The starting design is an 87-residue minibinder that sits against a largely helical face of a ketosteroid isomerase from Chitinophagaceae.

Target sequence: MENATKKTVESFLNALLNGDMETVAGLIHPDVKWTQPGNNRFSGIRNSAAEVFEMSAGWQAVSEGTFRLTGFSPIGVNGDEVACILHFKATSPGDGLDIDNIDVYSVRDNKIASAKIFSLDQQAEDSFWGN

Starting binder: MEEFLRNRLEEVRELLEKLKKEKEVSKEKLDTLEIMFEALKAYFENLLPPNAKQLRVDYNSLYEEVKEFLRRARKKRKKKKKKKKKR

The predicted pose of the binder on its target:
Amino acid sequence: MENATKKTVESFLNALLNGDMETVAGLIHPDVKWTQPGNNRFSGIRNSAAEVFEMSAGWQAVSEGTFRLTGFSPIGVNGDEVACILHFKATSPGDGLDIDNIDVYSVRDNKIASAKIFSLDQQAEDSFWGN
Amino acid sequence: MEEFLRNRLEEVRELLEKLKKEKEVSKEKLDTLEIMFEALKAYFENLLPPNAKQLRVDYNSLYEEVKEFLRRARKKRKKKKKKKKKR
Repeated sequence: MENATKKTVESFLNALLNGDMETVAGLIHPDVKWTQPGNNRFSGIRNSAAEVFEMSAGWQAVSEGTFRLTGFSPIGVNGDEVACILHFKATSPGDGLDIDNIDVYSVRDNKIASAKIFSLDQQAEDSFWGN
Repeated sequence: MEEFLRNRLEEVRELLEKLKKEKEVSKEKLDTLEIMFEALKAYFENLLPPNAKQLRVDYNSLYEEVKEFLRRARKKRKKKKKKKKKR
């Protein structure tokens, strides 16, 4: 159970890291609940994969295509949830962004069912994403 | 950004063409195609430059093909489910 849960999250994050969108699409629930932290244009709750991809397009628009996941590591597993540290970078606009998040993912039916995102530098994220 | 969008479009086109060759397409594969297509929609609607006319044409064509393929494939699955219930 927990080993399969961890493998699902690792597969999802490896697919994101490598740009394998077919695998990403196969590992996310269409009704995923995805929660972004803070007080910026992307903050809040999204309740579908479609809304998550709309946010992803917004990330690329703001970052001029330079925002990307650069690494991740699982921290721990609790039941159907996995906590991970994720490393993100954008080189534009301005000085860019170089931050870490803690993401807690839940898994149902071997797919990502929810994500709750915690920024380790919320002020930098809020400033970079803007409103 | 045009290269990024072209790559995303080609990924969806490749999956669509692969699924067209399958005699029966599972629900999971149809759902994957639909999710990939929703991602493509989000990227094109938000990132396509106004002067990228060929990309717009190619996207519109793929949009109609995917929509029709999903409609037909899901109808075919419903029909087979009804036949199994009756037997």

The binder's second helix makes most of the contacts, running from Thr32, beside target Ala25 and Gly26, across target Phe53 to Leu47, beside target Gln60 and Ala61. From its first helix, Leu15 and Lys18 reach target Glu22. All structures here, and all gains, losses and ties, are computed estimates rather than measurements. Mutations are always in the binder, and each is made on the working design, meaning the best one so far.

## Design 1: Met1Leu/Tyr43Lys

Met1, in the N-terminal loop, grazes target Gln60, Glu64 and Gly65. Tyr43, on helix 2, lies against target Ser56 and Ala57 and hydrogen-bonds to the serine. When Met1Leu/Tyr43Lys is introduced, the predicted complex is far weaker. No reliable pose emerges. Trading an aromatic ring for a charge may be responsible, but the two mutations aren't separated here.

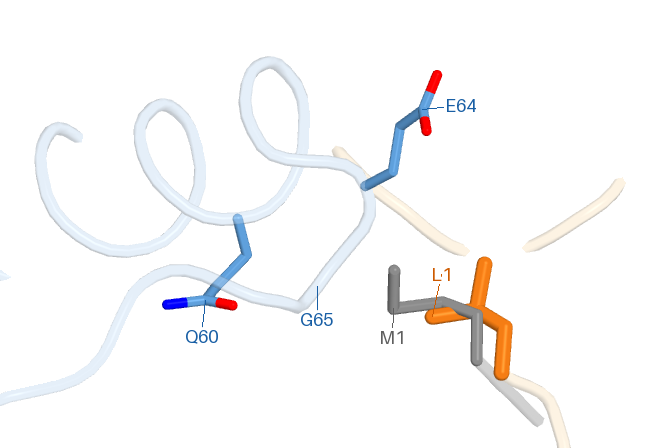
Met1Leu overlaid on the earlier pose, with the old side chain gray, the new one orange, and target Gln60, Glu64 and Gly65 blue. Here and below, any dashes link polar atoms that lie close in one sampled model; a bond that most other predictions lack is treated as absent in the text.

## Design 2: Tyr43Val

This time only Tyr43, the ring covering target Ser56 and Ala57, changes. So, Tyr43Val versus the working design: the variant is predicted to bind far more weakly. Its placement is uncertain. Valine is hydrophobic, but it is probably too short to replace the ring, and its β-branching suits a helix poorly.

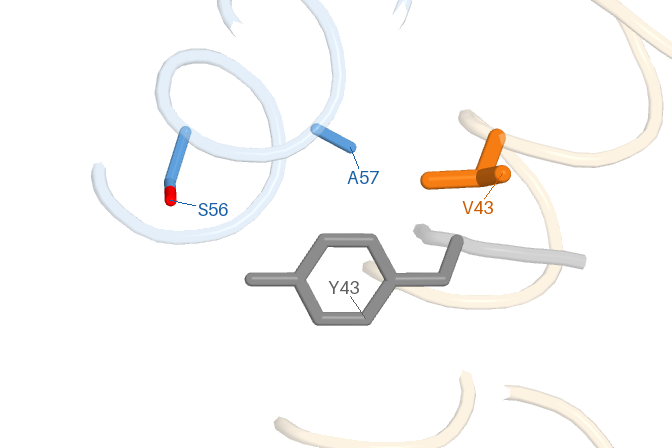
Tyr43Val beside target Ser56 and Ala57.

## Design 3: Met36Leu

Met36, on helix 2, rests on target Glu22 and Ala25. With Met36Leu in place, predicted binding is stronger than for the working design. Leucine keeps both contacts and adds target Met21, while binder Ala42 picks up target Glu54. A compact, less flexible hydrophobic side chain seems to seat the helix better. Leu36 is carried forward.

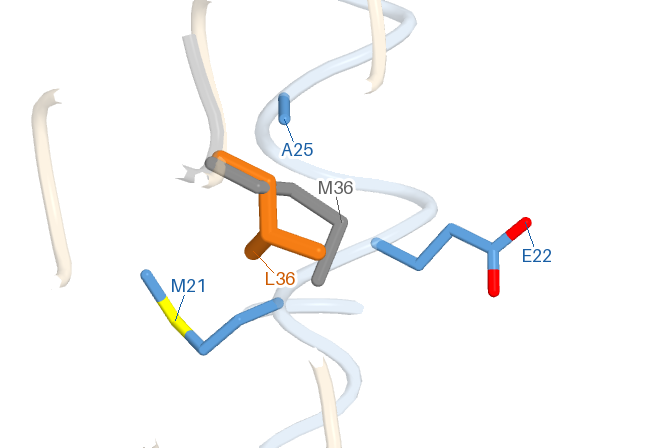
Met36Leu with target Met21, Glu22 and Ala25.

## Design 4: Leu36Phe/Leu47Asn

Leu36 touches target Met21, Glu22 and Ala25, and Leu47, further along helix 2, touches target Gln60 and Ala61. Should Leu36Phe/Leu47Asn be made, recognition of the target is expected to deteriorate sharply. The binder has no dependable pose. Extra bulk at one site, lost hydrophobic surface at the other, or both could be the cause.

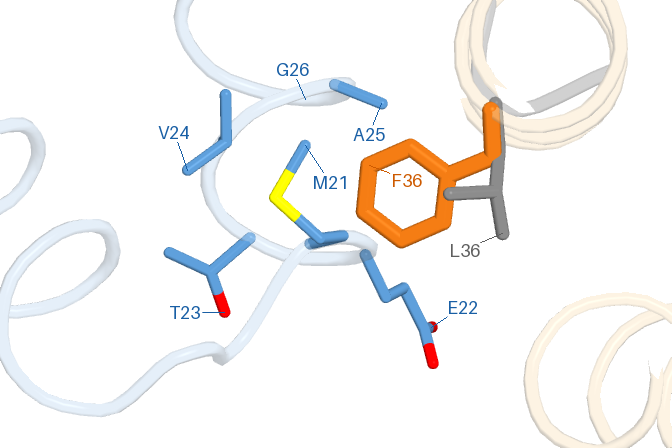
Leu36Phe overlaid on the earlier pose, beside target Met21 through Gly26.

## Design 5: Glu11Leu/Tyr43Gln

Glu11, on helix 1, leans on target Met21, while Tyr43 covers target Ser56 and Ala57. For the Glu11Leu/Tyr43Gln variant, the modelled interface binds far worse. Its contacts can't be assigned. Glutamine can hydrogen-bond but lacks tyrosine's flat face, which may be the problem, although the mutation at 11 could contribute.

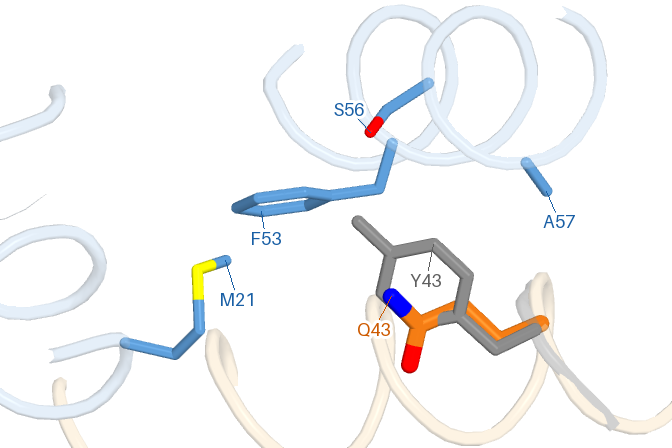
Tyr43Gln overlaid on the earlier pose, with target Met21, Phe53, Ser56 and Ala57.

## Design 6: Ile35Glu

Ile35, on helix 2, nestles among target Ala25, Pro30 and Phe53. Set against the working design, Ile35Glu has far inferior computed binding. No convincing complex is found. These target residues are nonpolar, so a carboxylate would probably have to shed water without gaining a compensating partner.

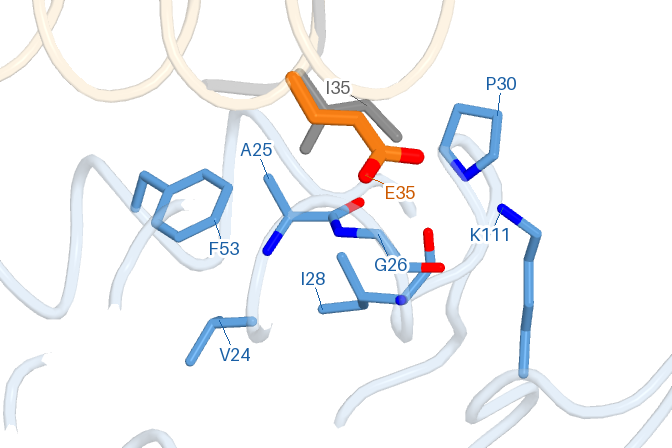
Ile35Glu overlaid on the earlier pose, among target residues including Ala25, Pro30 and Phe53.

## Design 7: Arg8Met/Tyr43Phe

Arg8, on helix 1, only brushes target Gly19 and Met21, and Tyr43 still hydrogen-bonds to target Ser56. When Arg8Met/Tyr43Phe is introduced, the predicted complex is tighter. Met8 settles against target Met21, Phe43 stays on target Ser56 and Ala57, and binder Glu11 gains a hydrogen bond to the backbone of target Glu22. The tyrosine hydroxyl looks dispensable, though neither mutation can be credited alone. Both are carried forward.

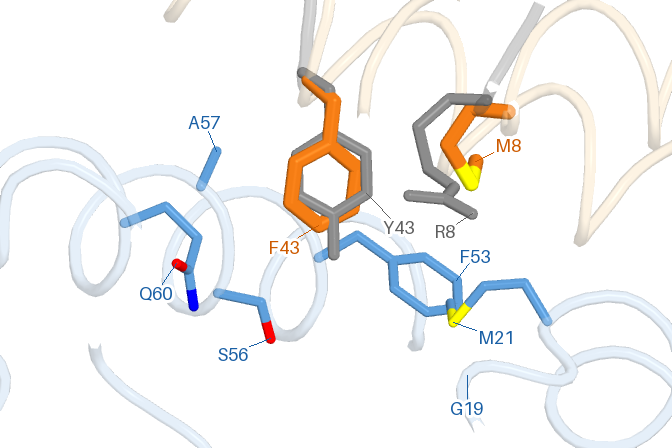
Arg8Met/Tyr43Phe with target Gly19, Met21, Phe53, Ser56, Ala57 and Gln60.

## Design 8: Phe4Ile

Phe4, early in helix 1, has no lasting contact with the target. So, Phe4Ile versus the working design: the variant is predicted to bind more tightly. Ile4 meets target Gln60 and Gly65, and binder Met1 now rests on target Glu64. The smaller side chain may let this end of the binder approach more closely. Ile4 joins the working design.

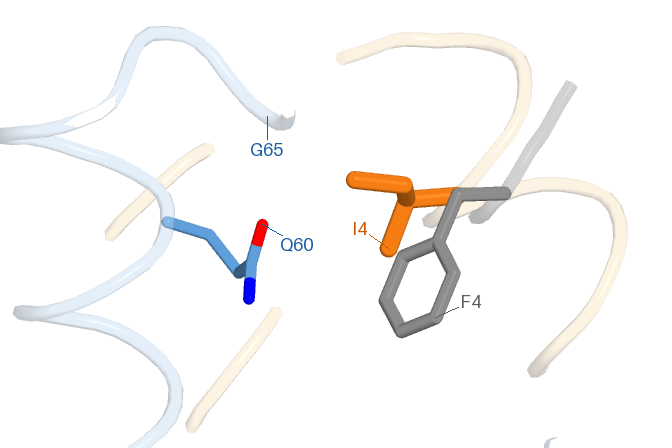
Phe4Ile beside target Gln60 and Gly65.

## Design 9: Leu9Val/Glu11Gln

On helix 1, Leu9 stays clear of the target. Glu11 touches target Met21, hydrogen-bonds to the target backbone at Met21 and Glu22, and sits near the like charge of target Asp20. With Leu9Val/Glu11Gln in place, predicted binding is about the same. Gln11 removes that repulsion and adds a backbone hydrogen bond to target Gly19. Changes elsewhere may offset this, since binder Leu47 loses target Ala57. Neither mutation is kept.

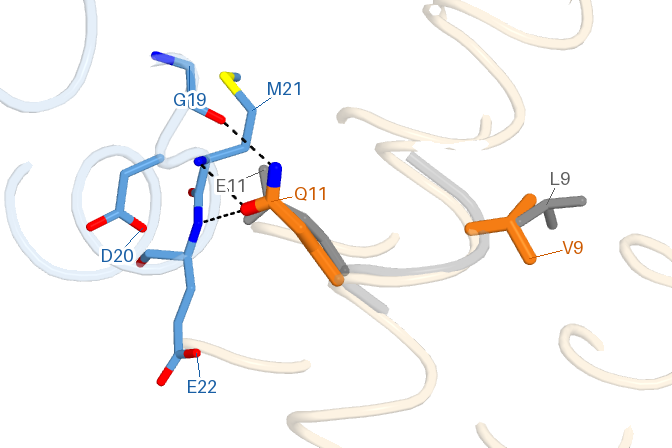
Leu9Val/Glu11Gln with target Gly19, Asp20, Met21 and Glu22.

## Design 10: Leu47Asn

Leu47 now lies across target Ala57, Gln60 and Ala61. Should Leu47Asn be made alone, recognition is expected to deteriorate greatly. The binder can't be placed reliably. Asparagine is close to leucine in size, which suggests that this alanine-rich patch needs a nonpolar partner.

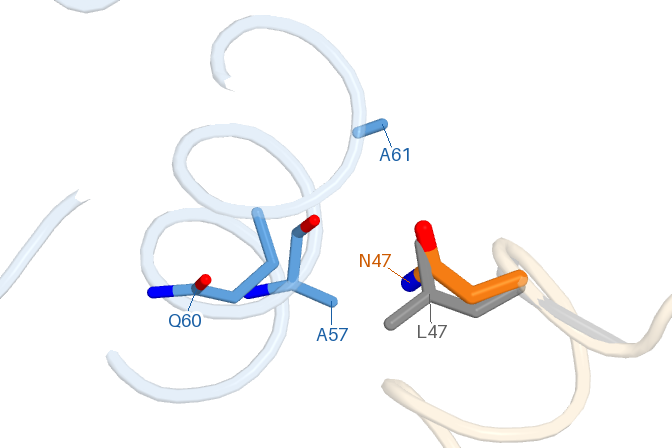
Leu47Asn overlaid on the earlier pose, with target Ala57, Gln60 and Ala61.

## Design 11: Phe43Leu

Phe43 spans target Ser56 and Ala57. For the Phe43Leu variant, the modelled interface binds far worse. Leu43 reaches only Ala57, binder Met1 and Ile4 lose target Gln60, and binder Leu47 loses target Ala57. Hydrophobicity alone appears insufficient here, and the broad ring may also support the packing around it.

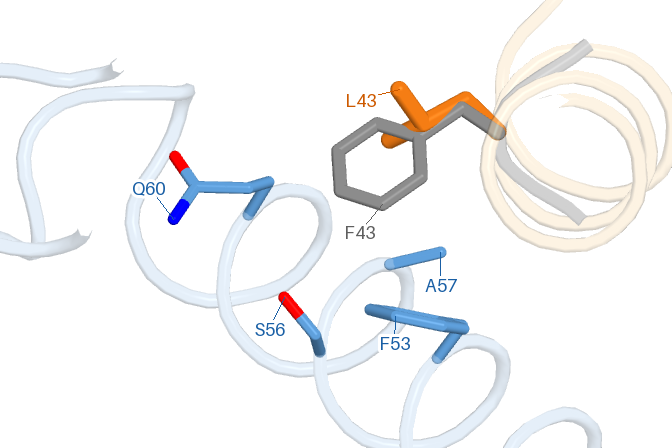
Phe43Leu with target Phe53, Ser56, Ala57 and Gln60.

## Design 12: Thr32Ala

Thr32, on helix 2, sits against target Ala25 and Gly26. Compared with the working design, Thr32Ala shows far inferior predicted binding. There is no trustworthy pose to inspect. Because those target residues are so small, the binder probably has to supply the volume that closes the gap.

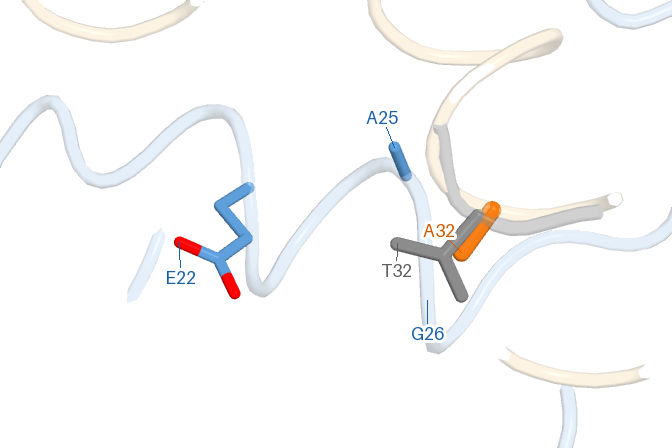
Thr32Ala overlaid on the earlier pose, with target Glu22, Ala25 and Gly26.

## Design 13: Ala42Leu

Ala42, on helix 2, contacts target Phe53 and Glu54. When Ala42Leu is introduced, the computed complex is much weaker. No clear binding mode remains. Alanine lets helices approach closely, and leucine may wedge them apart.

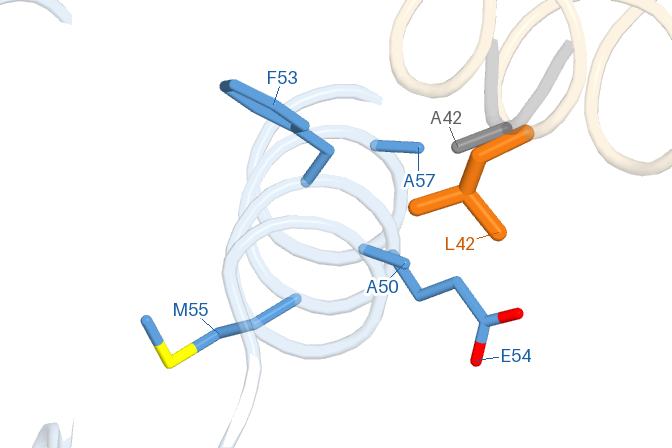
Ala42Leu overlaid on the earlier pose, near target Ala50, Phe53, Glu54, Met55 and Ala57.

## Design 14: Lys18Arg/Glu34Arg

Lys18, on helix 1, forms a salt bridge with target Glu22, while Glu34, on helix 2, has no persistent target contact. So, Lys18Arg/Glu34Arg versus the working design: they are predicted to bind about equally. Arg18 preserves the bridge and Arg34 stays off the target, so either long cationic side chain seems to serve at 18. The working design is unchanged.

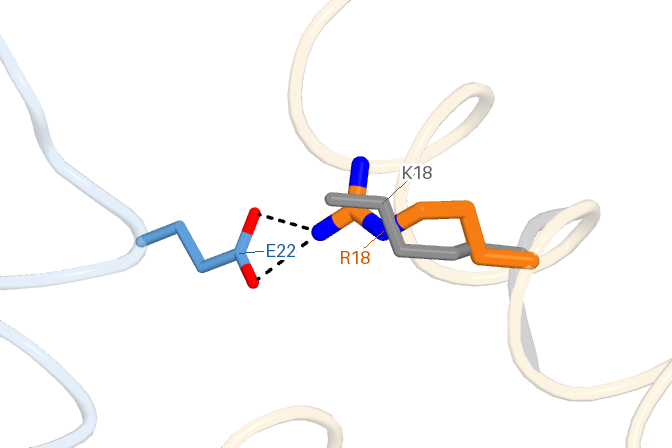
Lys18Arg beside target Glu22.

## Design 15: Glu28Asp/Thr32Val

Glu28, on helix 2, just reaches target Lys111, and Thr32 rests on target Ala25 and Gly26. With Glu28Asp/Thr32Val in place, predicted binding is weaker than for the working design. Asp28 makes no stable contact, and Val32 only skims target Glu22, Ala25 and Gly26. Valine nearly matches threonine's shape, so the hydroxyl may matter, although the contacts don't show how.

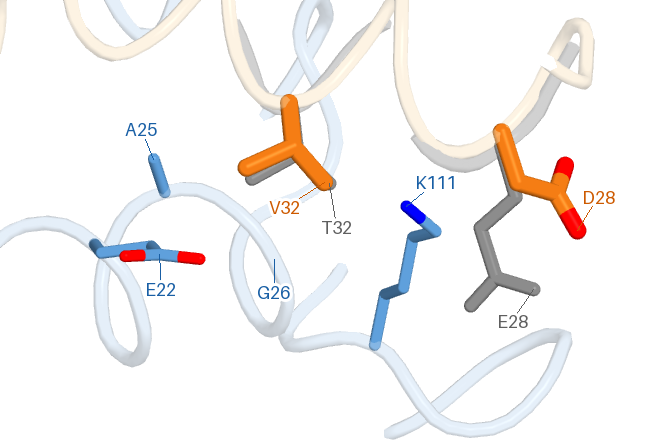
Glu28Asp/Thr32Val with target Glu22, Ala25, Gly26 and Lys111.

## Design 16: Lys18His

Lys18 pairs with the carboxylate of target Glu22. Should Lys18His be made, recognition is expected to deteriorate severely. The model gives no firm pose. Histidine is shorter than lysine or arginine and mostly uncharged at neutral pH, so it probably can't maintain the salt bridge.

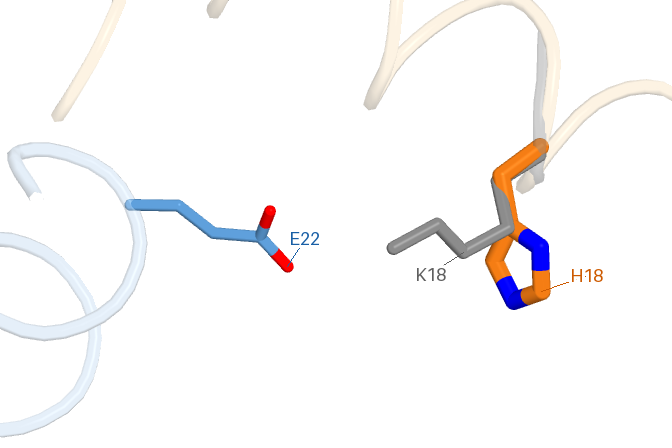
Lys18His overlaid on the earlier pose, beside target Glu22.

## Design 17: Glu28Asp

Here Glu28, with its glancing contact to target Lys111, changes alone. For the Glu28Asp variant, the modelled interface binds about as before. Asp28 forms a salt bridge with Lys111, but a pair at the rim may gain little over being solvated. The mutation isn't kept, and the tie points to Thr32Val as the likely liability in design 15.

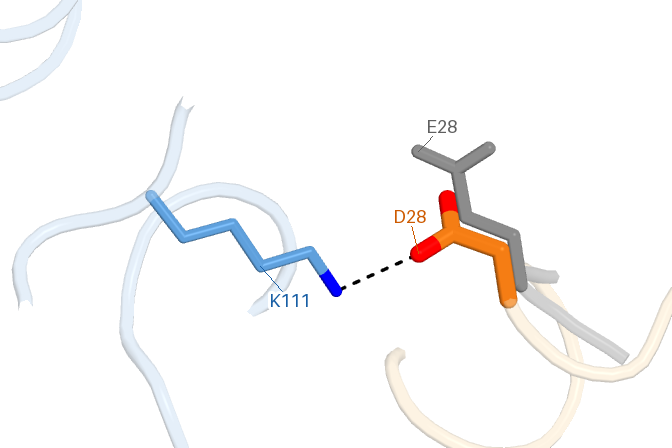
Glu28Asp beside target Lys111.

## Design 18: Glu28Asp/Ala42Leu

Glu28 lies near target Lys111, and Ala42 against target Phe53 and Glu54. Set against the working design, Glu28Asp/Ala42Leu has far inferior computed binding. Asp28 makes its salt bridge, and Leu42 touches target Ala50 as well as Phe53 and Glu54. These contacts don't explain the drop, but designs 13 and 17 implicate the leucine, perhaps through crowding.

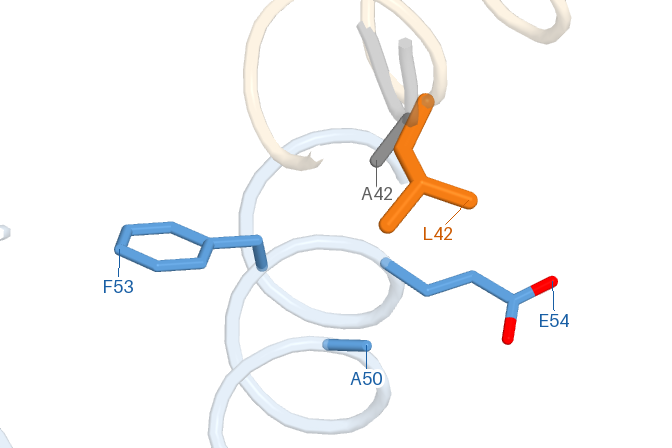
Ala42Leu with target Ala50, Phe53 and Glu54.

## Design 19: Leu36Phe

Leu36, lying against target Met21, Glu22 and Ala25, now changes alone. When Leu36Phe is introduced, the predicted complex is weaker. The ring touches the same residues, but binder Glu11 loses its hydrogen bond to the backbone of target Met21, and binder Ile4 loses target Gln60. The extra bulk may nudge helix 1 out of position.

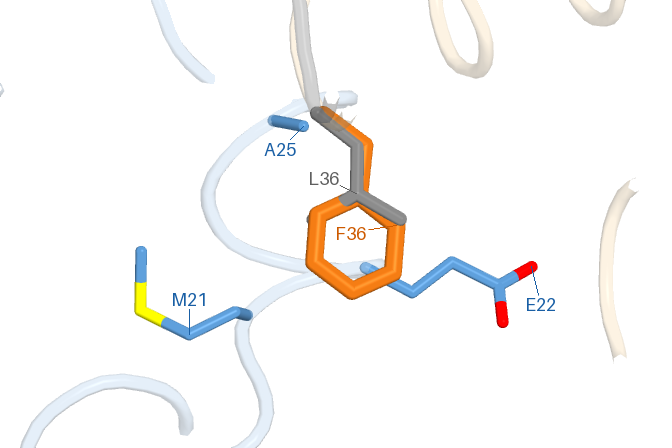
Leu36Phe with target Met21, Glu22 and Ala25.

## The final design and what the target wants

The best overall is design 8, which carries Phe4Ile/Arg8Met/Met36Leu/Tyr43Phe. It is predicted to bind far better than the starting design, and its interface is modelled with confidence.

Final binder: MEEILRNMLEEVRELLEKLKKEKEVSKEKLDTLEILFEALKAFFENLLPPNAKQLRVDYNSLYEEVKEFLRRARKKRKKKKKKKKKR

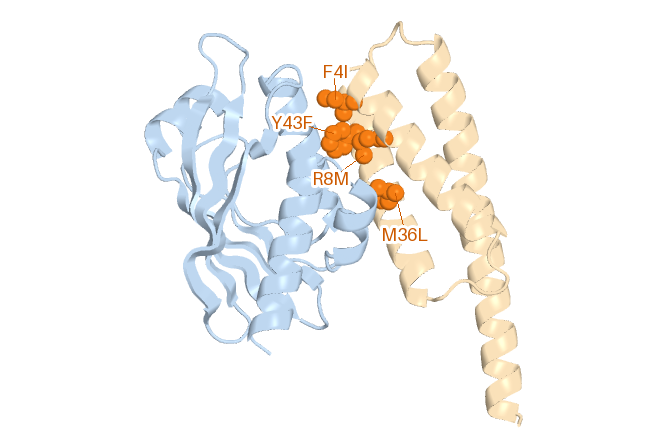
The whole final complex, with the target pale blue, the binder pale orange, and side chains that differ from the start as orange spheres.

The predictions favor a closely fitted, mostly nonpolar face on binder helix 2. That means threonine at 32 against target Ala25 and Gly26, isoleucine at 35 by target Pro30 and Phe53, and leucine at 36 by target Met21. Further along, they favor a small residue at 42, an aromatic ring at 43 over target Ser56 and Ala57, and leucine at 47 by target Ala61. Binder Ala39 and Asn46 also touch the target, but their alternatives are untested.

On helix 1, the predictions favor isoleucine over phenylalanine at 4, and lysine or arginine at 18 to pair with target Glu22. Glutamate or glutamine at 11 can hydrogen-bond to the target backbone. Met8 may help, though it is never tested apart from Phe43.

They argue against charge at 35, a polar side chain at 47, a nonaromatic one at 43, added bulk at 36 or 42, alanine or valine at 32, and histidine at 18. Extra polar contacts at the rim bring no clear predicted gain, so the size and shape of the packing residues look like the first thing to work on.